Side-chain swaps in a nanobody against an archaeal OB domain-containing protein

The target is an OB domain-containing protein from Archaea: MTYQFLRAGEIIRGTIQENGSLKTPLRSNIRNVRLVGLITERIDSENQSLPLSFTFLNLEDGSGSVQVRAFGEKKRQMVEAIKIGDAIMVKGEIGKQEERFYVRPKIARKLSFVDELYNRSRTILSYFLRSI

The starting binder is a nanobody, numbered sequentially along its chain: QVQLQESGGGLVQAGGSLRLSCAASGRTSSIIVMGWFRQAPGKEREFVATVSRLEPISVYADFVKGRFTLSRDNAKNMVYLQMNSLKPEDTAVYYCGALALFRSGGSRTLQDYWGQGTQVTVSS

The predicted pose of the binder on its target:
Amino acid sequence: MTYQFLRAGEIIRGTIQENGSLKTPLRSNIRNVRLVGLITERIDSENQSLPLSFTFLNLEDGSGSVQVRAFGEKKRQMVEAIKIGDAIMVKGEIGKQEERFYVRPKIARKLSFVDELYNRSRTILSYFLRSI
Amino acid sequence: QVQLQESGGGLVQAGGSLRLSCAASGRTSSIIVMGWFRQAPGKEREFVATVSRLEPISVYADFVKGRFTLSRDNAKNMVYLQMNSLKPEDTAVYYCGALALFRSGGSRTLQDYWGQGTQVTVSS
């Protein structure tokens, strides 16, 4: 499965096409995305009266923000160790609720400083290559 | 604010079926989860079923699994509870519930909302 390297700002400027994929000013037919950013908010479903587990993370990358939404126990375990202030890489699918885009995570991982620089550089390179 | 309105309750013979509906209005774009609870006279409220508005994931209480089916219509902001093989012990007021996520003071908070309930009575 191929993940496209996107910044949050490109995602939030896009539209969902009839086939369910994302279209942005730069590209179309986007379903699977890879993002790198900092976690600025974490919301857990624990201690709520309606029993359905979820964890939402707000990911910011300087171009914008998107929410990473993990529903169900398996996906919550994937993000269990991620805290506010962590840099992460997330690979997942684009979802939309009304006017708001989010990412359904398939892979989420904390990044060291070196890993963060590497991943951000790959994203910048992807945008540069599209501009030529 | 979210408002919830139940419908579809009534009197039914044991072994029969009913379909409950719940319509959400107001700031429905903030709703994450919708579901059903019930309360029989003299008993505490008990969980029946919930569904995520965003993903195809549902949770059922053990006592209703296999007899009740929860479905949704997000375009109409509706959830439905199809109740089959009803028993007298299913007699209760059924409440629709919703869990919504709102931004408040620069942070986000989860808020519960409840309908007024609809009576289901199952005669033997």

All structures and outcomes here come from computational prediction, and none from an experiment.

1. The first design combines I32K and L110T, and predicted binding falls far below that of the starting nanobody. Binder Ile32 originally rests against the target's Phe54, Phe56 and Phe71, and binder Leu110 against its Ile43, Gln48 and Phe54. The variant cannot be placed reliably, so its contacts are unknown. A charge among aromatic rings and a shorter, more polar residue at 110 could both be costly. Neither swap is kept.

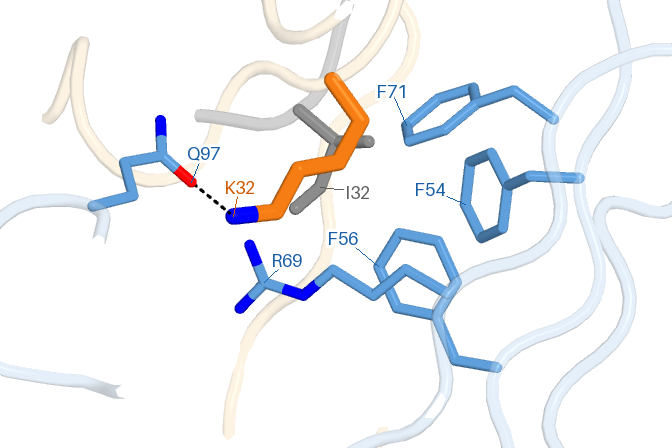
The I32K swap near target Phe54, Phe56 and Phe71, with the old side chain gray, the new one orange and target residues blue. Only one of the repeated predictions is pictured each time, with dashes for its possible hydrogen bonds; the text counts only contacts that most of the models share.

2. R108K is predicted to be about neutral for affinity. Lysine lies against target Glu41 and Ile43, as arginine does, but lacks the salt bridge and backbone hydrogen bond to Glu41. Binder Arg103 forms its own salt bridge with that glutamate, which may compensate, although binder Arg53 loses its pairing with target Glu98. The starting nanobody remains the best design so far.

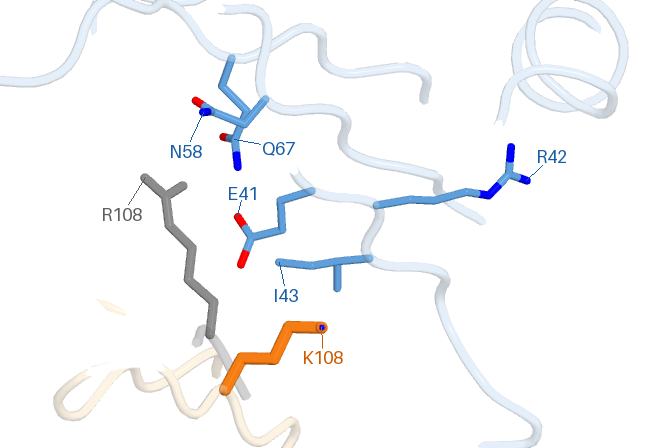
The R108K swap with target Glu41, Ile43, Asn58 and Gln67.

3. R108W brings a predicted gain in complex formation. Tryptophan stays against target Glu41 and Ile43, hydrogen bonds to Glu41, and also reaches Gln67 and Arg100. Binder Arg103 again takes over the salt bridge to the glutamate. Because that also happens with lysine, to no net benefit, the broader surface covered by the indole ring is the likelier source of the gain. This becomes the best design so far, and R108W is carried forward.

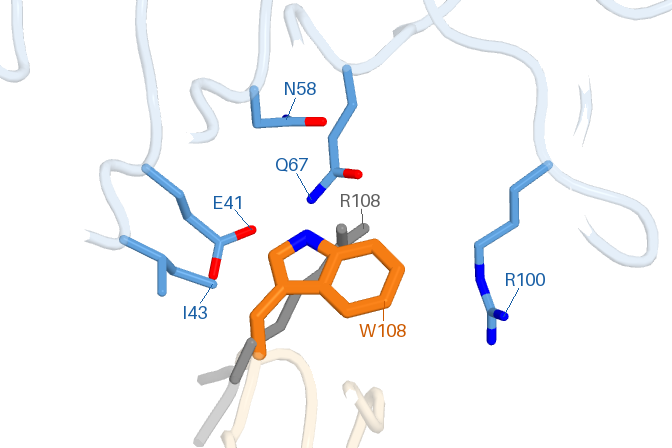
The R108W swap with target Glu41, Ile43, Gln67 and Arg100.

4. When L54Y and L101N are modeled on the R108W design, the stability of the complex is essentially unaffected. Binder Tyr54 gives up the leucine's contacts with target Arg69 and Phe71, keeps Gln97 and hydrogen bonds to Glu98. Binder Asn101 stays against target Phe56 and adds a hydrogen bond to Gln67, while binder Trp108 trades its hydrogen bond to target Glu41 for one to Asn58. Gains and losses appear to cancel, and the pair is not adopted.

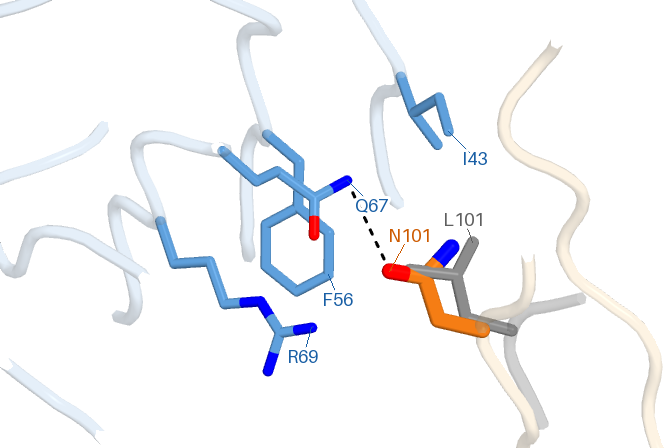
The L101N swap with target Ile43, Phe56, Gln67 and Arg69.

5. I32W, V59Y and L99T together send predicted binding sharply downward. Beforehand, binder Ile32 meets target Phe54 and Phe56, binder Val59 meets target Leu52, and binder Leu99 meets target Gln48 and Phe54. No dependable structure of the new complex emerges. The large rings may crowd these sites, and threonine may offer too little nonpolar surface, but the effects cannot be separated. The swaps are dropped.

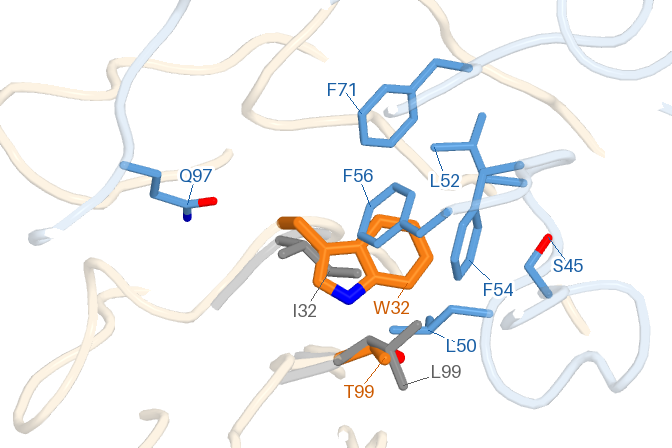
The I32W and L99T swaps with target Leu50, Leu52, Phe54, Phe56 and Phe71.

6. The combination of S30D, L99I and D112T is computed to be roughly affinity-neutral. Binder position 30 loses its hydrogen bonding to target Glu98 and only grazes Gln97. Binder position 99 shifts from target Gln48 and Phe54 to Leu50, and position 112 loses its hydrogen bond to target Ser49. New contacts elsewhere, including a hydrogen bond from binder Glu55 to target Tyr102, may make up the difference. The best design so far still carries R108W alone.

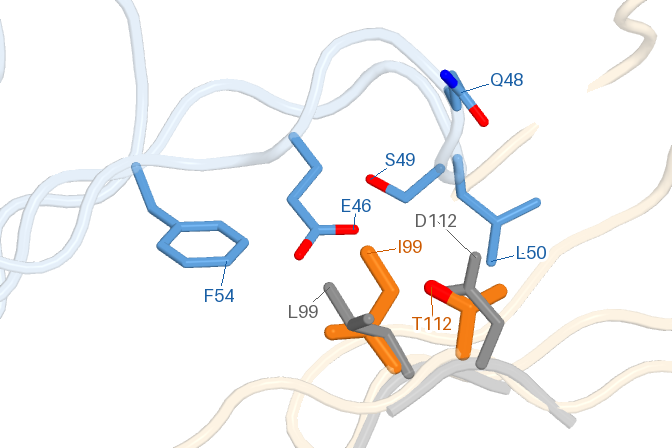
The L99I and D112T swaps with target Gln48, Ser49, Leu50 and Phe54.

7. The predicted consequence of G97D is a loss in complex formation. Glycine hardly reaches target Leu50, whereas aspartate lies against it and hydrogen bonds to Ser49. However, binder Phe37 and Trp114 lose their respective contacts with target Pro51 and Leu50, and binder Thr50 loses its hydrogen bond to the Pro51 backbone. The added side chain seems to unseat this target loop, costing more than its own contacts return. Glycine stays.

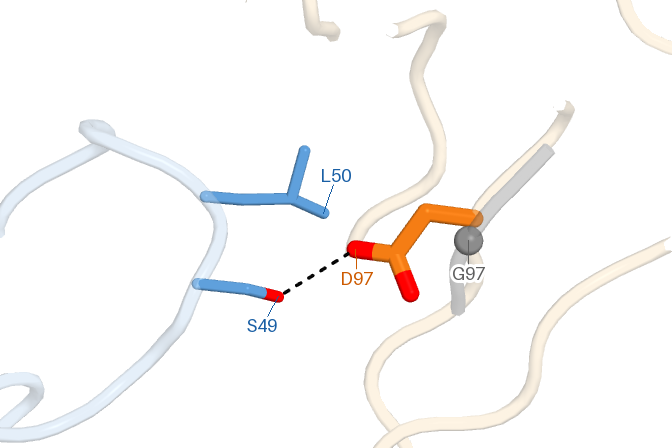
The G97D swap with target Ser49 and Leu50.

8. When I57L and L99Y are modeled, the complex is destabilized. Binder Leu57 keeps target Phe71 and adds Leu52. Binder Tyr99 hydrogen bonds to target Gln48 and the Ser49 backbone, but leaves Phe54 for Leu50. Elsewhere, the salt bridge between binder Glu55 and target Arg104 disappears. The new hydrogen bonds, which must compete with water, may not repay those losses. Neither swap is retained.

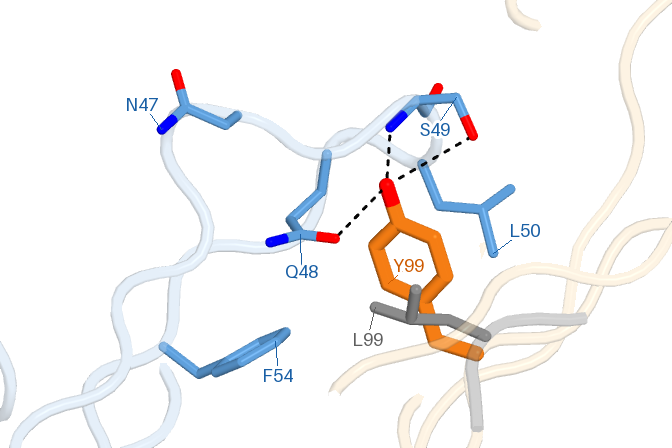
The L99Y swap with target Gln48, Ser49, Leu50 and Phe54.

9. With R53K and L110Y, predicted binding moves downward. Binder Arg53 only brushes target Gln97, and lysine finds no lasting partner. The larger local change is at binder position 110, where leucine fits against target Ile43, Gln48 and Phe54 but tyrosine merely skims Ile43, Asp44 and Glu46. Binder Trp108 also loses target Glu41, and binder Glu55 switches its salt bridge from target Arg104 to Lys75. A poor fit of the ring is plausible, though not isolated, and the pair is set aside.

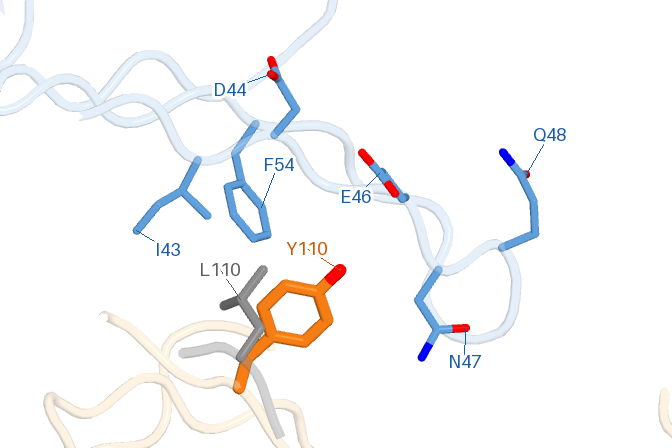
The L110Y swap with target Ile43, Asp44, Glu46, Gln48 and Phe54.

10. I32L is predicted to reduce affinity. Both isomers touch target Phe54 and Phe56, so the immediate partners do not explain the result. Farther away, binder Thr50 loses its hydrogen bond to the target Pro51 backbone, and binder Trp114 parts from target Leu50. Moving the side chain's branch point may alter how the whole nanobody sits. Isoleucine is kept.

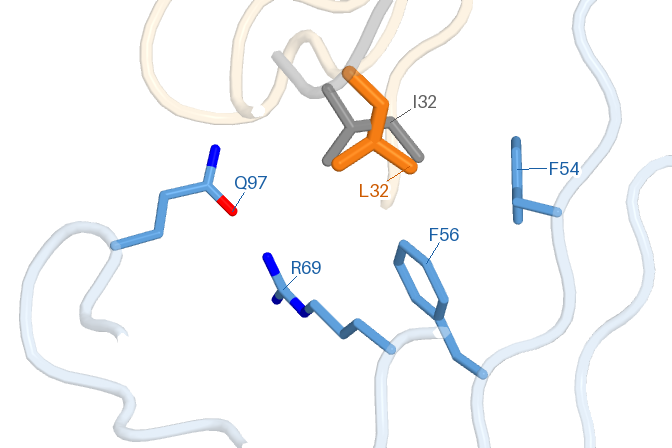
The I32L swap with target Phe54, Phe56, Arg69 and Gln97.

11. T50N leads to a computed loss in complex formation. Threonine nestles against target Leu50 and Pro51 and hydrogen bonds to the Pro51 backbone, while asparagine makes only glancing contact with this loop. Binder Leu99 picks up target Leu50, but binder Trp114 loses it. Threonine's combination of methyl and hydroxyl probably suits a nonpolar loop with an available backbone carbonyl better than an amide does, and it stays.

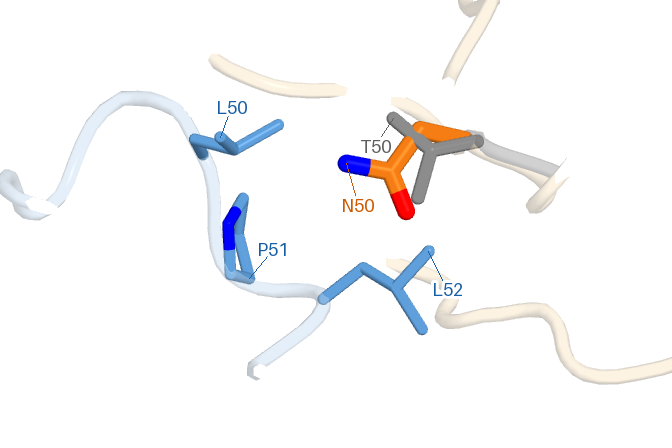
The T50N swap with target Leu50, Pro51 and Leu52.

12. Modeling V33P with L110Y greatly destabilizes the complex. The original binder Val33 touches target Leu52, and binder Leu110 touches target Ile43, Gln48 and Phe54. The new arrangement is too uncertain to describe. Proline removes a backbone hydrogen bond donor and could distort the end of CDR1, while L110Y also features in the unfavorable design 9, so either may contribute. Both are discarded.

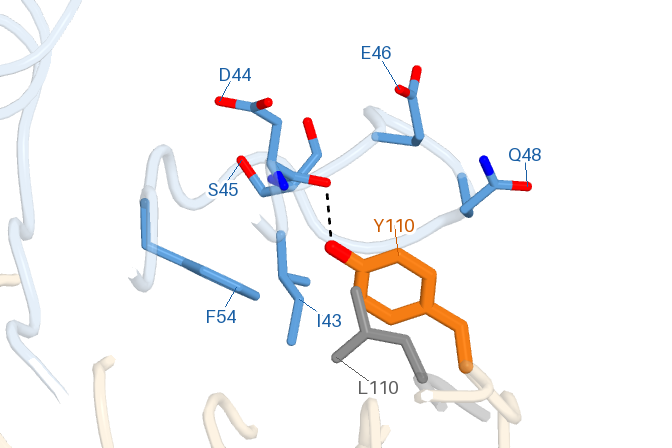
The L110Y swap with target Ile43, Gln48 and Phe54.

13. E55V with A98L turns predicted binding downward. Binder Val55 preserves contact with target Phe71 and Arg104 but cannot form the glutamate's salt bridge to that arginine. Binder position 98 stays at the fringe of target Leu50 with either side chain, and binder Trp114 loses its contact with that leucine. The missing charge is a reasonable explanation, although the added bulk at 98 may share the responsibility. The best design so far is unchanged.

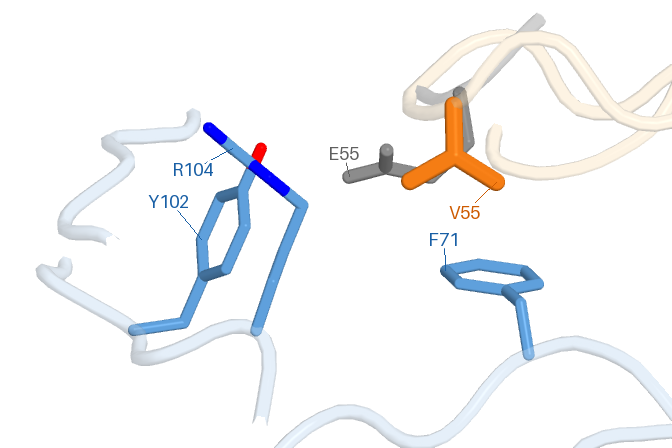
The E55V swap with target Phe71, Tyr102 and Arg104.

14. E55Y alone is predicted to be strongly affinity-reducing. Like valine, tyrosine lies against target Phe71 and Arg104 without a salt bridge. In addition, binder Trp108 loses its hold on target Glu41, and binder Arg103 comes close to the similarly charged target Arg100. Both replacements at 55 suggest that surface contact cannot substitute for the negative charge, and the disturbance in CDR3 may explain the larger drop here. Glutamate remains.

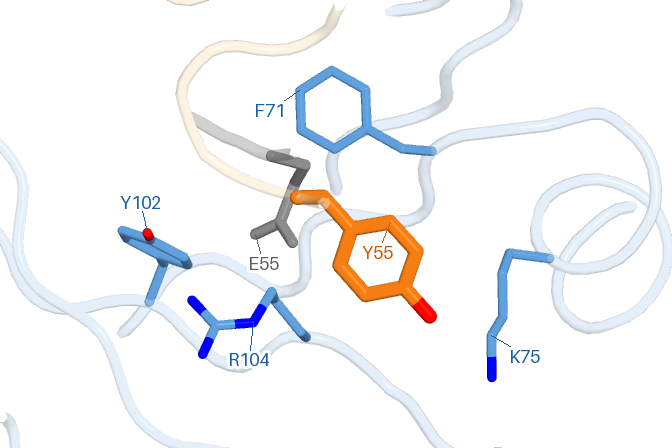
The E55Y swap with target Phe71, Lys75, Tyr102 and Arg104.

15. S30D, S52Y and G106A produce a large predicted loss in complex formation. Binder Asp30 exchanges hydrogen bonding with target Glu98 for a salt bridge to Arg100, and binder position 106 stays marginal to target Glu41. Binder Tyr52 keeps target Leu52 and Phe71 and hydrogen bonds to the backbones of Ser53 and Gly72. Yet binder Leu54 loses target Arg69 and Phe71, and binder Thr50 loses its hydrogen bond to target Pro51. Since S30D is tolerated in design 6, crowding by tyrosine is the leading suspect, though unproven. None is kept.

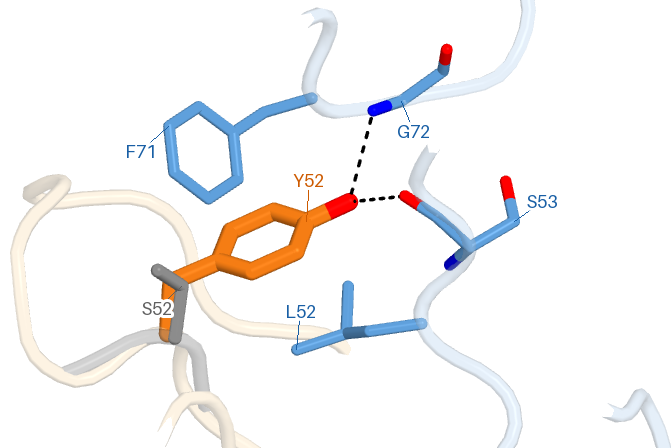
The S52Y swap with target Leu52, Ser53, Phe71 and Gly72.

16. When L54Y, S107R and D112T are modeled together, the complex is stabilized. Binder Tyr54 again leaves target Arg69 and Phe71, keeps Gln97 and hydrogen bonds to Glu98, while neighboring binder Glu55 gains contact and a hydrogen bond with target Tyr102. Binder Thr112 preserves the hydrogen bond to target Ser49 this time and also touches Leu50. Binder Arg107, like serine, scarcely meets target Glu41. L54Y and D112T each appear in an earlier neutral combination, and no single swap can be credited. All three are carried forward in the new best design so far.

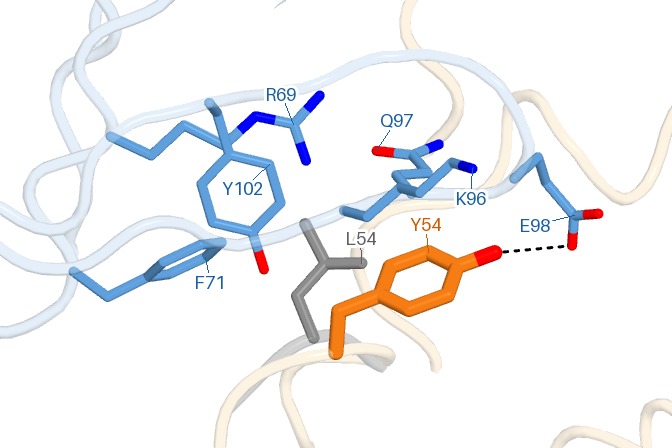
The L54Y swap with target Arg69, Phe71, Gln97, Glu98 and Tyr102.

17. Adding S52A and L101N moves predicted binding upward. Binder Ser52 rests on target Phe71, whereas alanine only lightly touches Phe71 and Leu52. Binder Asn101 gives up target Ile43, keeps Phe56 and hydrogen bonds to Gln67. Further hydrogen bonds join the binder Tyr54 backbone to target Tyr102, and binder Trp108 to target Asn58, although binder Thr112 leaves target Leu50. The smaller residue at 52 may let CDR2 settle, but the swaps are not separated, and the neutral design 4 suggests that any benefit of L101N depends on context. Both are kept.

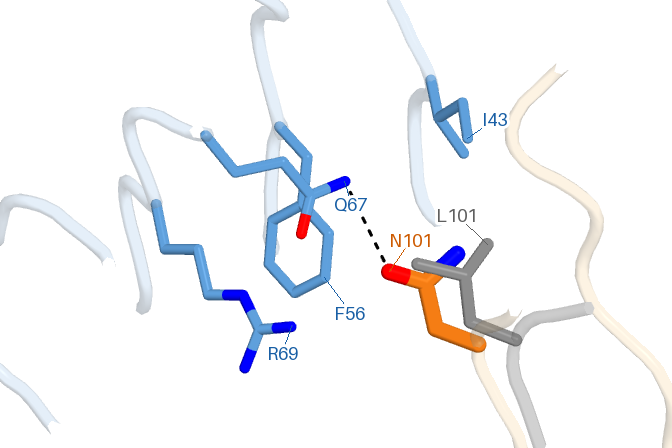
The L101N swap with target Ile43, Phe56, Gln67 and Arg69.

Design 17 is the best overall. It carries S52A, L54Y, L101N, S107R, R108W and D112T, has a confidently modeled interface, and is predicted to bind far better than the starting nanobody.

Its sequence is: QVQLQESGGGLVQAGGSLRLSCAASGRTSSIIVMGWFRQAPGKEREFVATVARYEPISVYADFVKGRFTLSRDNAKNMVYLQMNSLKPEDTAVYYCGALANFRSGGRWTLQTYWGQGTQVTVSS

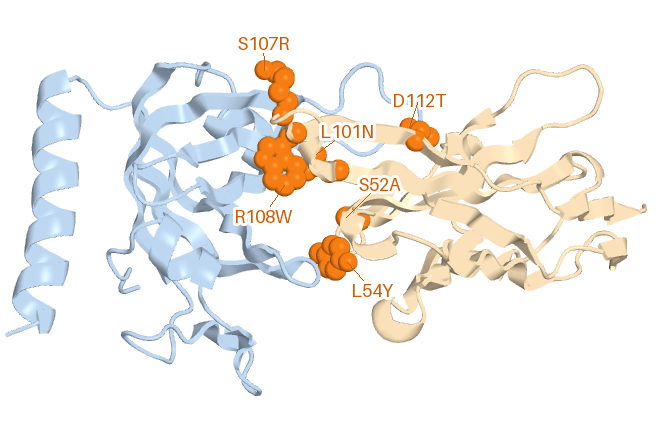
The whole final complex, with the target pale blue, the binder pale orange and the side chains that differ from the start as orange spheres.

Against this target, the predictions favor a close-fitting nonpolar center. Binder Ile32, Leu99 and Leu110 together cover target Phe54, Phe56 and Ile43, and medium-sized aliphatic side chains suit these positions, with isoleucine preferred even to leucine at 32. The target loop containing Leu50, Pro51 and Leu52 is held by binder Val33, Thr50, Ile57 and Val59, along with framework Phe37, Phe47 and Trp114. Threonine's hydrogen bond to the loop backbone and the Trp114 contact look worth preserving, since each disappears in several designs with weaker predicted binding.

Around that center, the predictions favor matched polar groups and well-placed rings. These are a glutamate at binder position 55 to pair with target Arg104, and a tryptophan at 108 to span target Glu41, Ile43, Gln67 and Arg100, with binder Arg103 supplying the charge for target Glu41. R108W is the only gain traced to a single swap. Binder Tyr54 and Asn101, which hydrogen bond to target Glu98 and Gln67 respectively, are supported only in combination, as are binder Ala52, Arg107 and Thr112.

The predictions disfavor leucine at binder position 32, asparagine at 50, aspartate at 97 and loss of the charge at 55. On the less direct evidence of combined swaps, they also argue against charge or bulk at 32, proline at 33 and tyrosine at 52, 99 or 110. They give little reason to add a hydrogen bond when the side chain that makes it displaces contacts the binder already has.